Designing a nanobody against an Allobranchiibius N-acetyltransferase

The site on this GNAT superfamily N-acetyltransferase from Allobranchiibius posed a problem of mixed chemistry. Its helices and neighbouring strands and loops set hydrophobic side chains among many carboxylates, and covering the former risks stripping water from the latter.

Target sequence: MLSALTIRESGPNDWRAAGELRWVWDIEDGDAPAYEHDEFVRTFADWIGAQQGTHTCWVAQEGDDIVGMAFLVRTPRPPRPSTGDRWVAEIQSVYVPASHRGRGIGSQLVDTLIERARTAGADRVIVHSRPKSVQVYHRAGFATTPLLMERTP

Starting nanobody: QVQLQESGGGLVQPGGSLRLSCAASGSISTFYRLGWYRQDPGKGRELVALILLSGLRYYAGSVKGRFTISRDNAKNTVYLEMSSLKPEDTAVYYCNAVRLRASSAGNDFWGQGTQVTVSS

In silico complex, binder last:
């Protein structure tokens, strides 16, 4: 077992690194940044702090380095008389830099968030996968369903 | 902790070439991202070029095909080779390096800049 990799919920000291990961992610995908780097990273860190009621940022840490991130999202749904309050978990924005891929970090992030959602009582966990990530989510136990539908507004 | 020092700026005619260097006070082999930005007076910094730890290189559209970023880990130096320079390239150029660590003090380091002026 490699004891160097830890998946954990982020704290304020992690949020600049998460912002850097998100900023570089667009560049890696071939998208030109529309915002100045320091402005974006600061704004992203502030956003994480402000959105903790629905979005929790999780990080992968190896030694002193942040090497990945993901968001676990809580979406409340109208209560039912049979269950009372209920909610759906969504995994969003899973990212591991190209320099650290192929080492199972993304899978460990996903598996950790699935378990967190389960222990916190989520009705289900959903994800909107990128084409290249579909197999990662299948191996983690996700399946497609014709009952999840989307539409351009 | 890491200090960055730019050099190689100056006055050059349109169509000319310059090579900017950024010397680091420590090893650059572990930085997640190294890059060059530039700034006109009264404006924010504009990304010019990046090189990632993975080896991926990115260039702003305005400089693609004319500028090349490279790194020499043995010399702890980042370079920007600039060719076919235009008056619009006039700016202060800044070297930037980033580590990805949990830190309230931030993960990025900047040099003090070097002036590039393209003028006939």
């Amino acid at each position: 077992m490699l004891s160097a990799l830890t998946i954990r919920e982020s704290g304020p000291n992690d949020w600049r690194a998460a912002g850097e990961l998100r900023w570089v992610w667009d560049i890696e995908d071939g998208d030109a940044p529309a915002y100045e780097h320091d402005e974006f990273v600061r704004t992203f860190a502030d956003w994480i702090g402000a959105q903790q009621g629905t979005h929790t940022c999780w990080v992968a840490q190896e030694g002193d380095d942040i090497v990945g991130m993901a968001f676990l999202v809580r979406t409340p749904r109208p209560p039912r008389p049979s269950t009372g309050d209920r909610w759906v978990a969504e995994i969003q924005s899973v990212y591991v830099p190209a320099s650290h891929r192929g080492r199972g970090i993304g899978s460990q992030l996903v598996d950790t968030l699935i378990e967190r959602a389960r222990t916190a009582g989520a009705d289900r966990v959903i994800v909107h996968s990128r084409p290249k990530s579909v197999q990662v989510y299948h191996r983690a136990g996700f399946a497609t369903t014709p009952l999840l539908m989307e539409r351009t507004p | 902790q890491v200090q960055l020092q730019e050099s190689g700026g100056g006055l050059v005619q349109p169509g000319g070439s310059l090579r900017l260097s950024c010397a680091a006070s420590g090893s650059i082999s572990t930085f997640y991202r190294l890059g060059w930005y530039r700034q006109d007076p009264g404006k924010g910094r504009e990304l010019v070029a990046l090189i990632l730890l993975s080896g991926l290189r990115y260039y702003a559209g305005s400089v693609k095909g004319r500028f090349t970023i490279s790194r020499d880990n043995a010399k702890n130096t980042v370079y920007l080779e600039m060719s076919s320079l235009k008056p619009e390239d006039t700016a202060v150029y800044y070297c930037n390096a980033v580590r990805l660590r949990a830190s309230s003090a931030g993960n990025d380091f900047w040099g003090q800049g070097t002036q590039v002026t393209v003028s006939s």

Numbering runs sequentially along each chain, not by an antibody scheme. All structures and changes in binding came from computation, not experiment. Each mutant was made from the best nanobody so far, called the baseline.

1. Val98Lys, Leu100Lys and Ser103Leu made predicted binding deteriorate sharply relative to the starting baseline. In CDR3, Val98 had rested on target Glu20, Leu100 had covered target Ala17, Glu20 and Leu21, and Ser103 had shared a backbone hydrogen bond with target Asn13. The mutant could not be placed reliably, but burying a charge in place of Leu100 was a plausible cost.

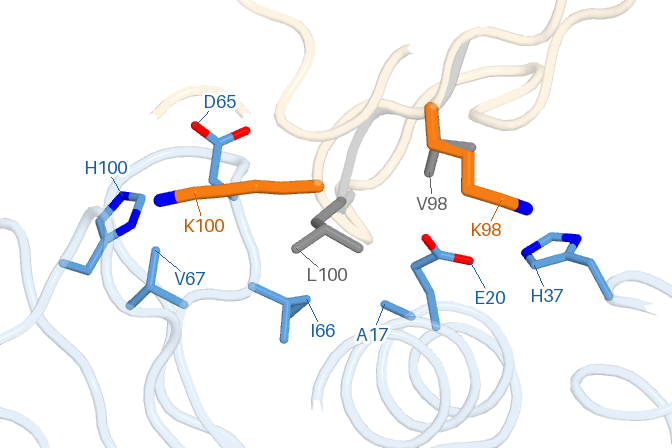
Leu100Lys and Val98Lys laid onto the earlier pose near target Ala17, Glu20 and Ile66, with old side chains gray, new ones orange and target residues blue. These views use one predicted model apiece and draw its polar contacts as dashes; the text goes by what most predictions agree on, which may be fewer bonds.

2. Following Tyr32Phe and Ser103Gly, the modelled complex showed improved binding. Phe32 in CDR1 kept the tyrosine's contacts with target Glu20, Val24 and Pro97 and added Leu21, suggesting that this largely nonpolar patch suited a ring without a hydroxyl. The backbone hydrogen bond at binder position 103 moved from target Asn13 to Asp14. Either edit could have helped, and both entered the baseline.

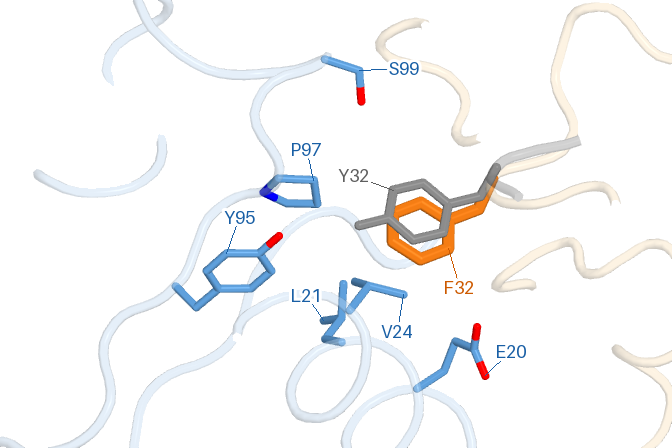
Tyr32Phe beside target Glu20, Leu21, Val24 and Pro97.

3. For Leu56Phe, Arg101Glu and Gly103Val, predicted binding was much lower, and the baseline stood. Phe56 in CDR2 lay against target Ile27 and Glu28, as the leucine had. Glu101 forfeited the arginine's salt bridge to target Asp64, and Val103 lost the hydrogen bond to target Asp14. Placing a carboxylate near target Asp64 and Asp65 probably added repulsion.

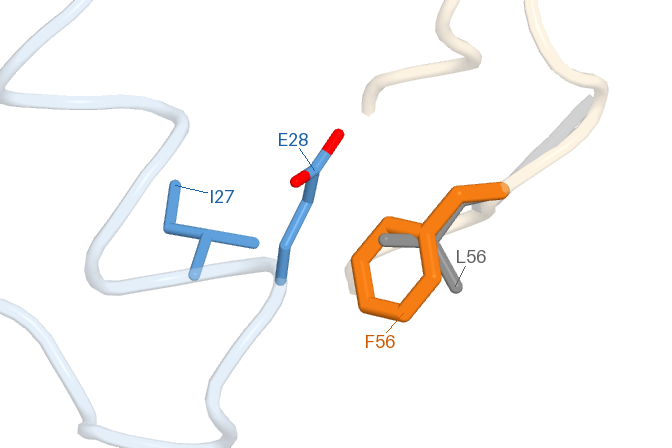
Leu56Phe beside target Ile27 and Glu28.

4. Computed binding by the Phe32Asp, Leu100Asn and Gly103Trp mutant trailed far behind the baseline. No dependable arrangement of the complex emerged. Binder Phe32 and Leu100 had both covered target Leu21, so making them polar probably dismantled a shared hydrophobic contact, whatever the tryptophan contributed.

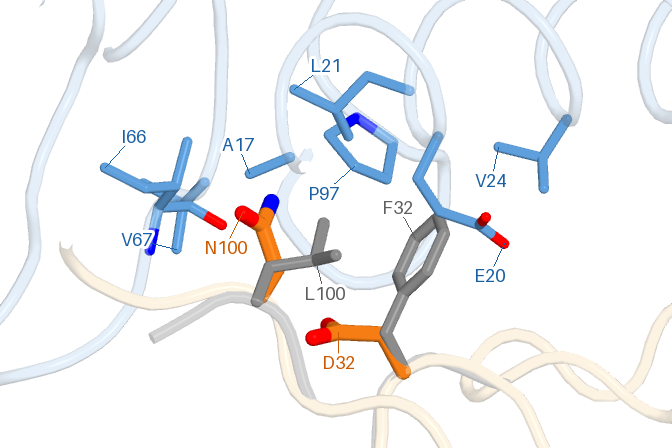
Leu100Asn and Phe32Asp laid onto the earlier pose near target Leu21, Val24 and Ile66.

5. With Phe32Leu, Ser54Asp and Arg99Thr, affinity was expected to decrease steeply. In the baseline, Phe32 had covered the target's Val24 patch, Ser54 had met target Ser99, and Arg99 had paired with target Asp65. The mutant's position was uncertain, though removing a cation and adding an anion seemed ill suited to this acidic surface.

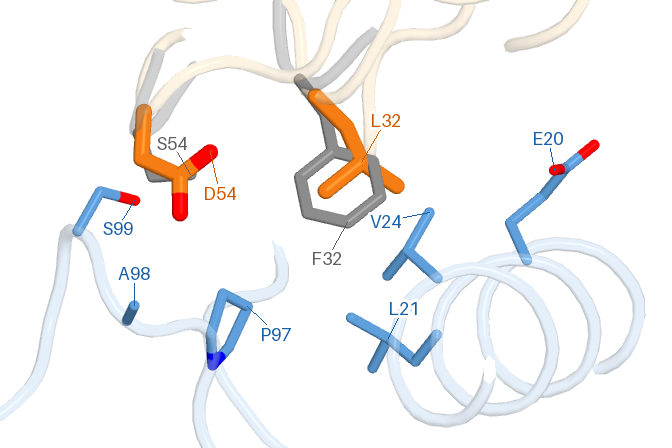
Phe32Leu and Ser54Asp near target Val24, Pro97 and Ser99.

6. Leu56Arg, Leu100Pro and Ser104Ile caused predicted binding to deteriorate greatly. Leu56 had contacted target Ile27 and Glu28, while Ser104 had only grazed target Asn13. There was no trustworthy model of the new contacts. Proline lacks an amide hydrogen and restricts the chain, so it may have disrupted the backbone pairing of binder residue 100 with target Ile66.

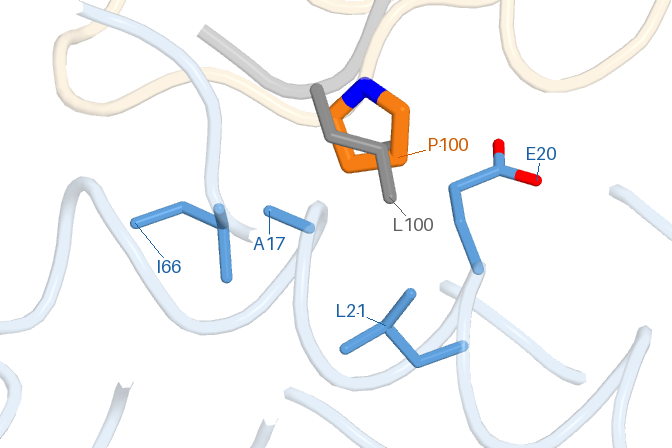
Leu100Pro near target Ala17, Glu20, Leu21 and Ile66.

7. Following Ser54Gly, Leu56His and Val98Ile, the modelled complex showed impaired binding, and the edits were dropped. Gly54 retained little of the serine's contact with target Ser99, and His56 kept target Glu28 but lost Ile27. Ile98, like the valine, only brushed the target. Thinner CDR2 packing was a likely explanation.

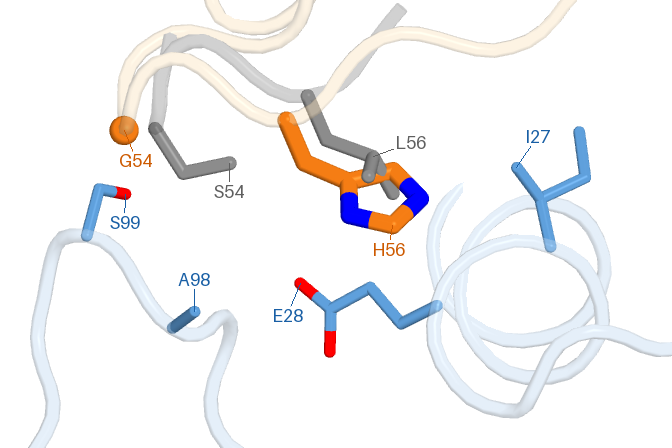
Leu56His and Ser54Gly near target Ile27, Glu28 and Ser99.

8. For Phe31Met, Arg33Ser and Ala105Pro, predicted binding was higher, and all three joined the baseline. Ser33 in CDR1 surrendered the arginine's salt bridge to target Glu20 and hydrogen bond to target His37. Framework Tyr37 switched its hydrogen bond from target His37 to Trp23, and Pro105 settled against target Asn13, which alanine had scarcely reached. Binder residue 31 made no lasting contact in either form. Proline may have stiffened CDR3, or the arginine may have cost more to bury than it repaid.

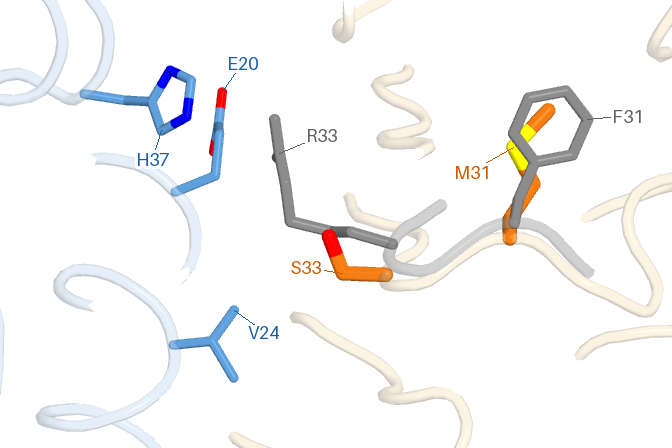
Arg33Ser and Phe31Met with target Glu20, Val24 and His37.

9. With Leu53Pro and Ala102Thr, affinity was expected to decrease greatly. Thr102 kept the alanine's contacts with target Gln61, Asp64 and Ile66 and added hydrogen bonds to target Arg8 and Asp14. Pro53 shifted from target Ser99 to Val24 and Pro97, while its CDR2 neighbours Leu52 and Ser54 lost their packing. Distortion of that loop, or crowding around the threonine, may have outweighed the new bonds.

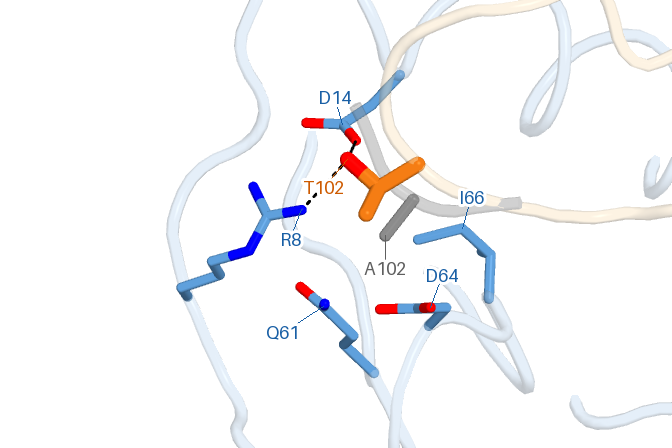
Ala102Thr among target Arg8, Asp14, Gln61 and Ile66.

10. Leu53Val, Leu56Phe and Arg99Lys left predicted binding essentially unchanged, so the baseline stayed. Val53 loosened the contact with target Ser99, whereas Phe56 reached target Ile27 and Glu28, which the leucine no longer held. Lys99 preserved the salt bridge to target Asp65. Small gains and losses may have cancelled.

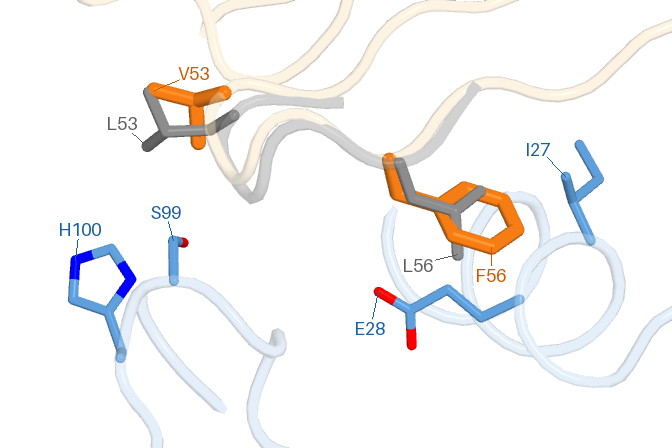
Leu56Phe and Leu53Val near target Ile27, Glu28 and Ser99.

11. Following Ala102Leu and Asp108Tyr, the modelled complex showed severely impaired binding. Tyr108 replaced an acid close to target Glu20 and Asp38 and hydrogen bonded to target Glu20 and the Arg16 backbone. However, Leu102 lost target Ile66, and binder Gly103 and Ser104 lost their backbone bonds to target Asp14 and Asn13. The leucine may have levered CDR3 away. Binder Tyr37 also lost its bond to target Trp23.

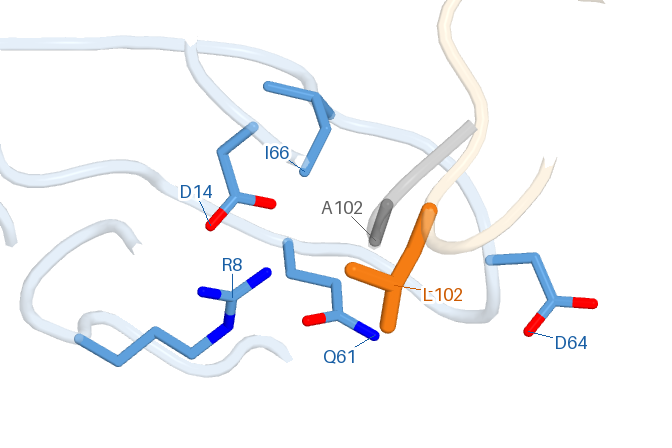
Ala102Leu near target Gln61, Asp64 and Ile66.

12. For Leu56Glu, Arg101Lys and Asp108Ala, computed binding was higher, making this the new baseline. Binder positions 56 and 101 had little or no contact before or after. Ala108 removed the carboxylate beside target Glu20 and Asp38, so relief of repulsion was the likeliest reason, although no mutant isolated it. Framework Arg45 gained a salt bridge to target Glu36, and binder Asn107 a hydrogen bond to the backbone of target Ala17.

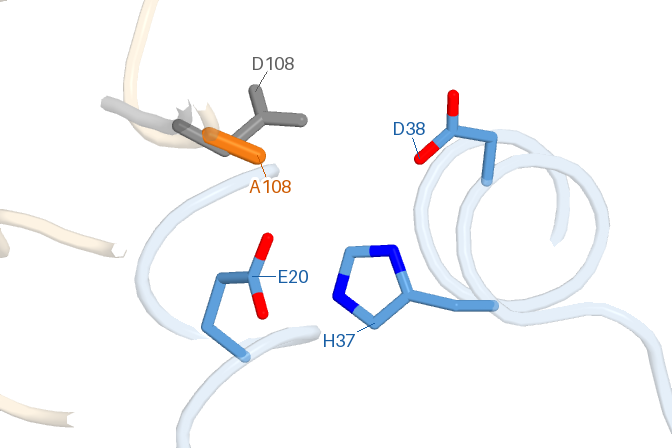
Asp108Ala beside target Glu20, His37 and Asp38.

13. With Gly103Arg and Ala108Val, affinity was expected to stay about level, and neither edit was kept. Arg103 retained the backbone bond to target Asp14 and lay against target Arg8, bringing like charges together. Val108 made fuller contact with target His37, but binder Asn107 let go of target Ala17. The extra packing apparently just offset these costs.

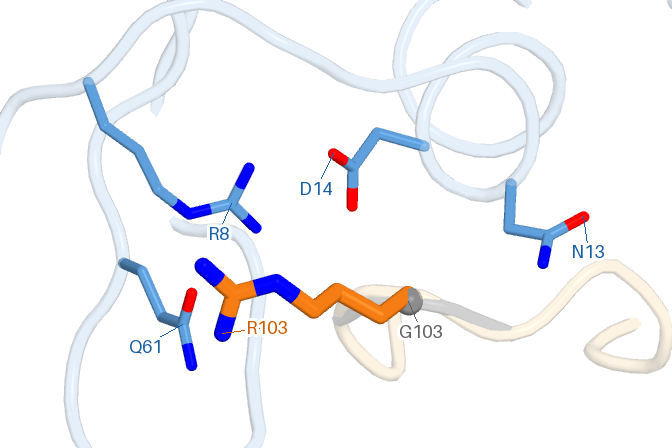
Gly103Arg near target Arg8, Asn13 and Asp14.

14. Leu100Phe and Ser104His made predicted binding deteriorate sharply. Phe100 kept all the leucine's partners, yet binder Phe32 lost target Leu21 and binder Asn107 lost target Ala17, as though the larger ring had displaced its neighbours. His104 also gave up the serine's backbone bond to target Asn13, so the blame could not be assigned to one edit.

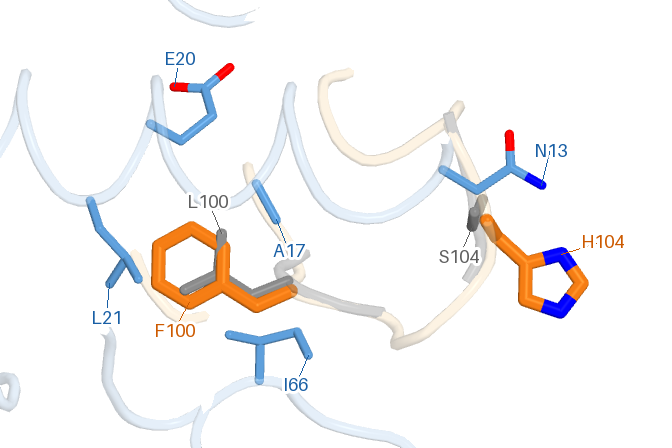
Leu100Phe and Ser104His near target Asn13, Ala17, Leu21 and Ile66.

15. Computed binding by the Ser54Asn, Leu100Phe and Gly103Leu mutant fell far short of the baseline. The edits affected residues that had held target Ala98 and Ser99, the target's Leu21 patch and its Asp14, respectively. Crowding at binder position 100 was again possible, but the complex was too uncertain to show a cause.

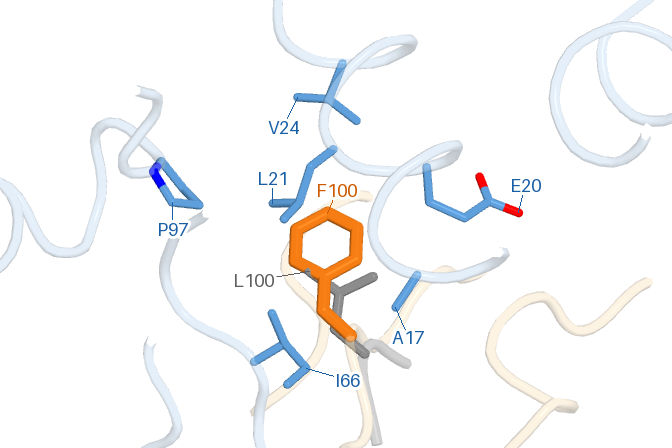
Leu100Phe near target Ala17, Leu21, Val24 and Ile66.

16. With Leu52Phe and Leu100Phe, affinity was expected to drop steeply. Phe52 extended from target Val24 to Ile27 and Glu28. Phe100 left target Ala17 and spread onto Val24 and Pro97, already partners of binder Phe32, which again lost target Leu21. The rings seemed to compete for the same surface.

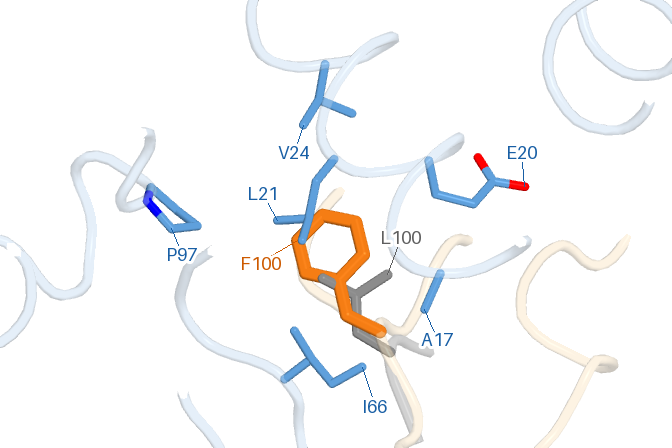
Leu100Phe with target Ala17, Leu21, Val24 and Pro97.

17. Following Phe32Tyr, Ala102Ser and Gly103Trp, the modelled complex showed much weaker binding. Tyr32 kept the phenylalanine's contacts, and Ser102 traded packing against target Gln61 for a hydrogen bond to target Asp14. Trp103 leaned on target Asn13 but lost its backbone bond to Asp14. Target Asp65 switched from binder Arg99 to Lys101, and binder Asn107 left target Ala17, suggesting an unfavourable rearrangement of CDR3.

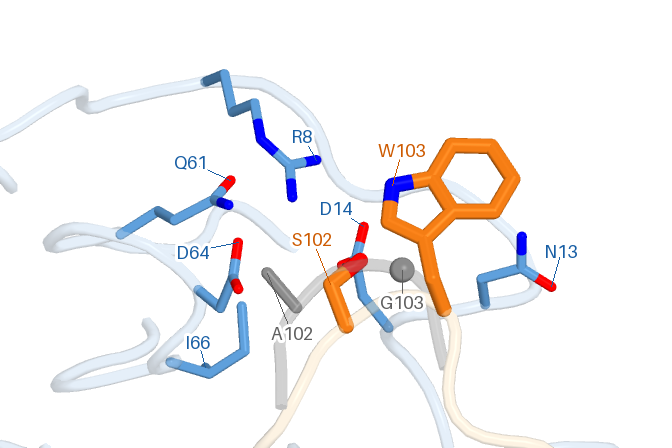
Ala102Ser and Gly103Trp near target Asn13, Asp14, Gln61 and Ile66.

The best design overall was mutant 12, which was predicted to bind far better than the starting nanobody, with a confidently modelled interface. It carried Phe31Met, Tyr32Phe, Arg33Ser, Leu56Glu, Arg101Lys, Ser103Gly, Ala105Pro and Asp108Ala.

Final nanobody: QVQLQESGGGLVQPGGSLRLSCAASGSISTMFSLGWYRQDPGKGRELVALILLSGERYYAGSVKGRFTISRDNAKNTVYLEMSSLKPEDTAVYYCNAVRLKAGSPGNAFWGQGTQVTVSS

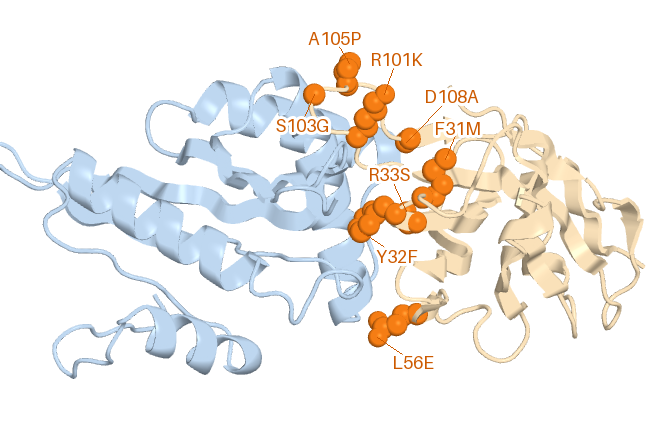
The final complex, with the target pale blue, the binder pale orange and side chains that differ from the start as orange spheres.

Because edits always came in groups, preferences at single positions remained inferences. The predictions favoured a hydrophobic centre of well-matched size, with binder Phe32 on target Leu21, Val24 and Pro97, and binder Leu100 against target Ala17, Leu21 and Ile66. They also favoured a small Ala102 and intact CDR3 backbone bonds to target Asn13, Asp14, Asp64 and Ile66. Glycine served well at binder position 103, though arginine was tolerated with the backbone bond preserved.

Around that centre, the predictions favoured a cation at binder position 99 facing target Asp65, another at 101, and a small neutral residue at 108. Binder Leu52, Leu53 and Ser54 supplied CDR2 packing, framework Tyr37, Arg45 and Trp110 engaged target Trp23 and Glu36 through Asp38, and binder position 56 accepted varied chemistry. The features to avoid were acids facing the target's carboxylates, polar residues, proline or phenylalanine at binder position 100, and new side-chain contacts gained at the expense of neighbouring packing or backbone bonds.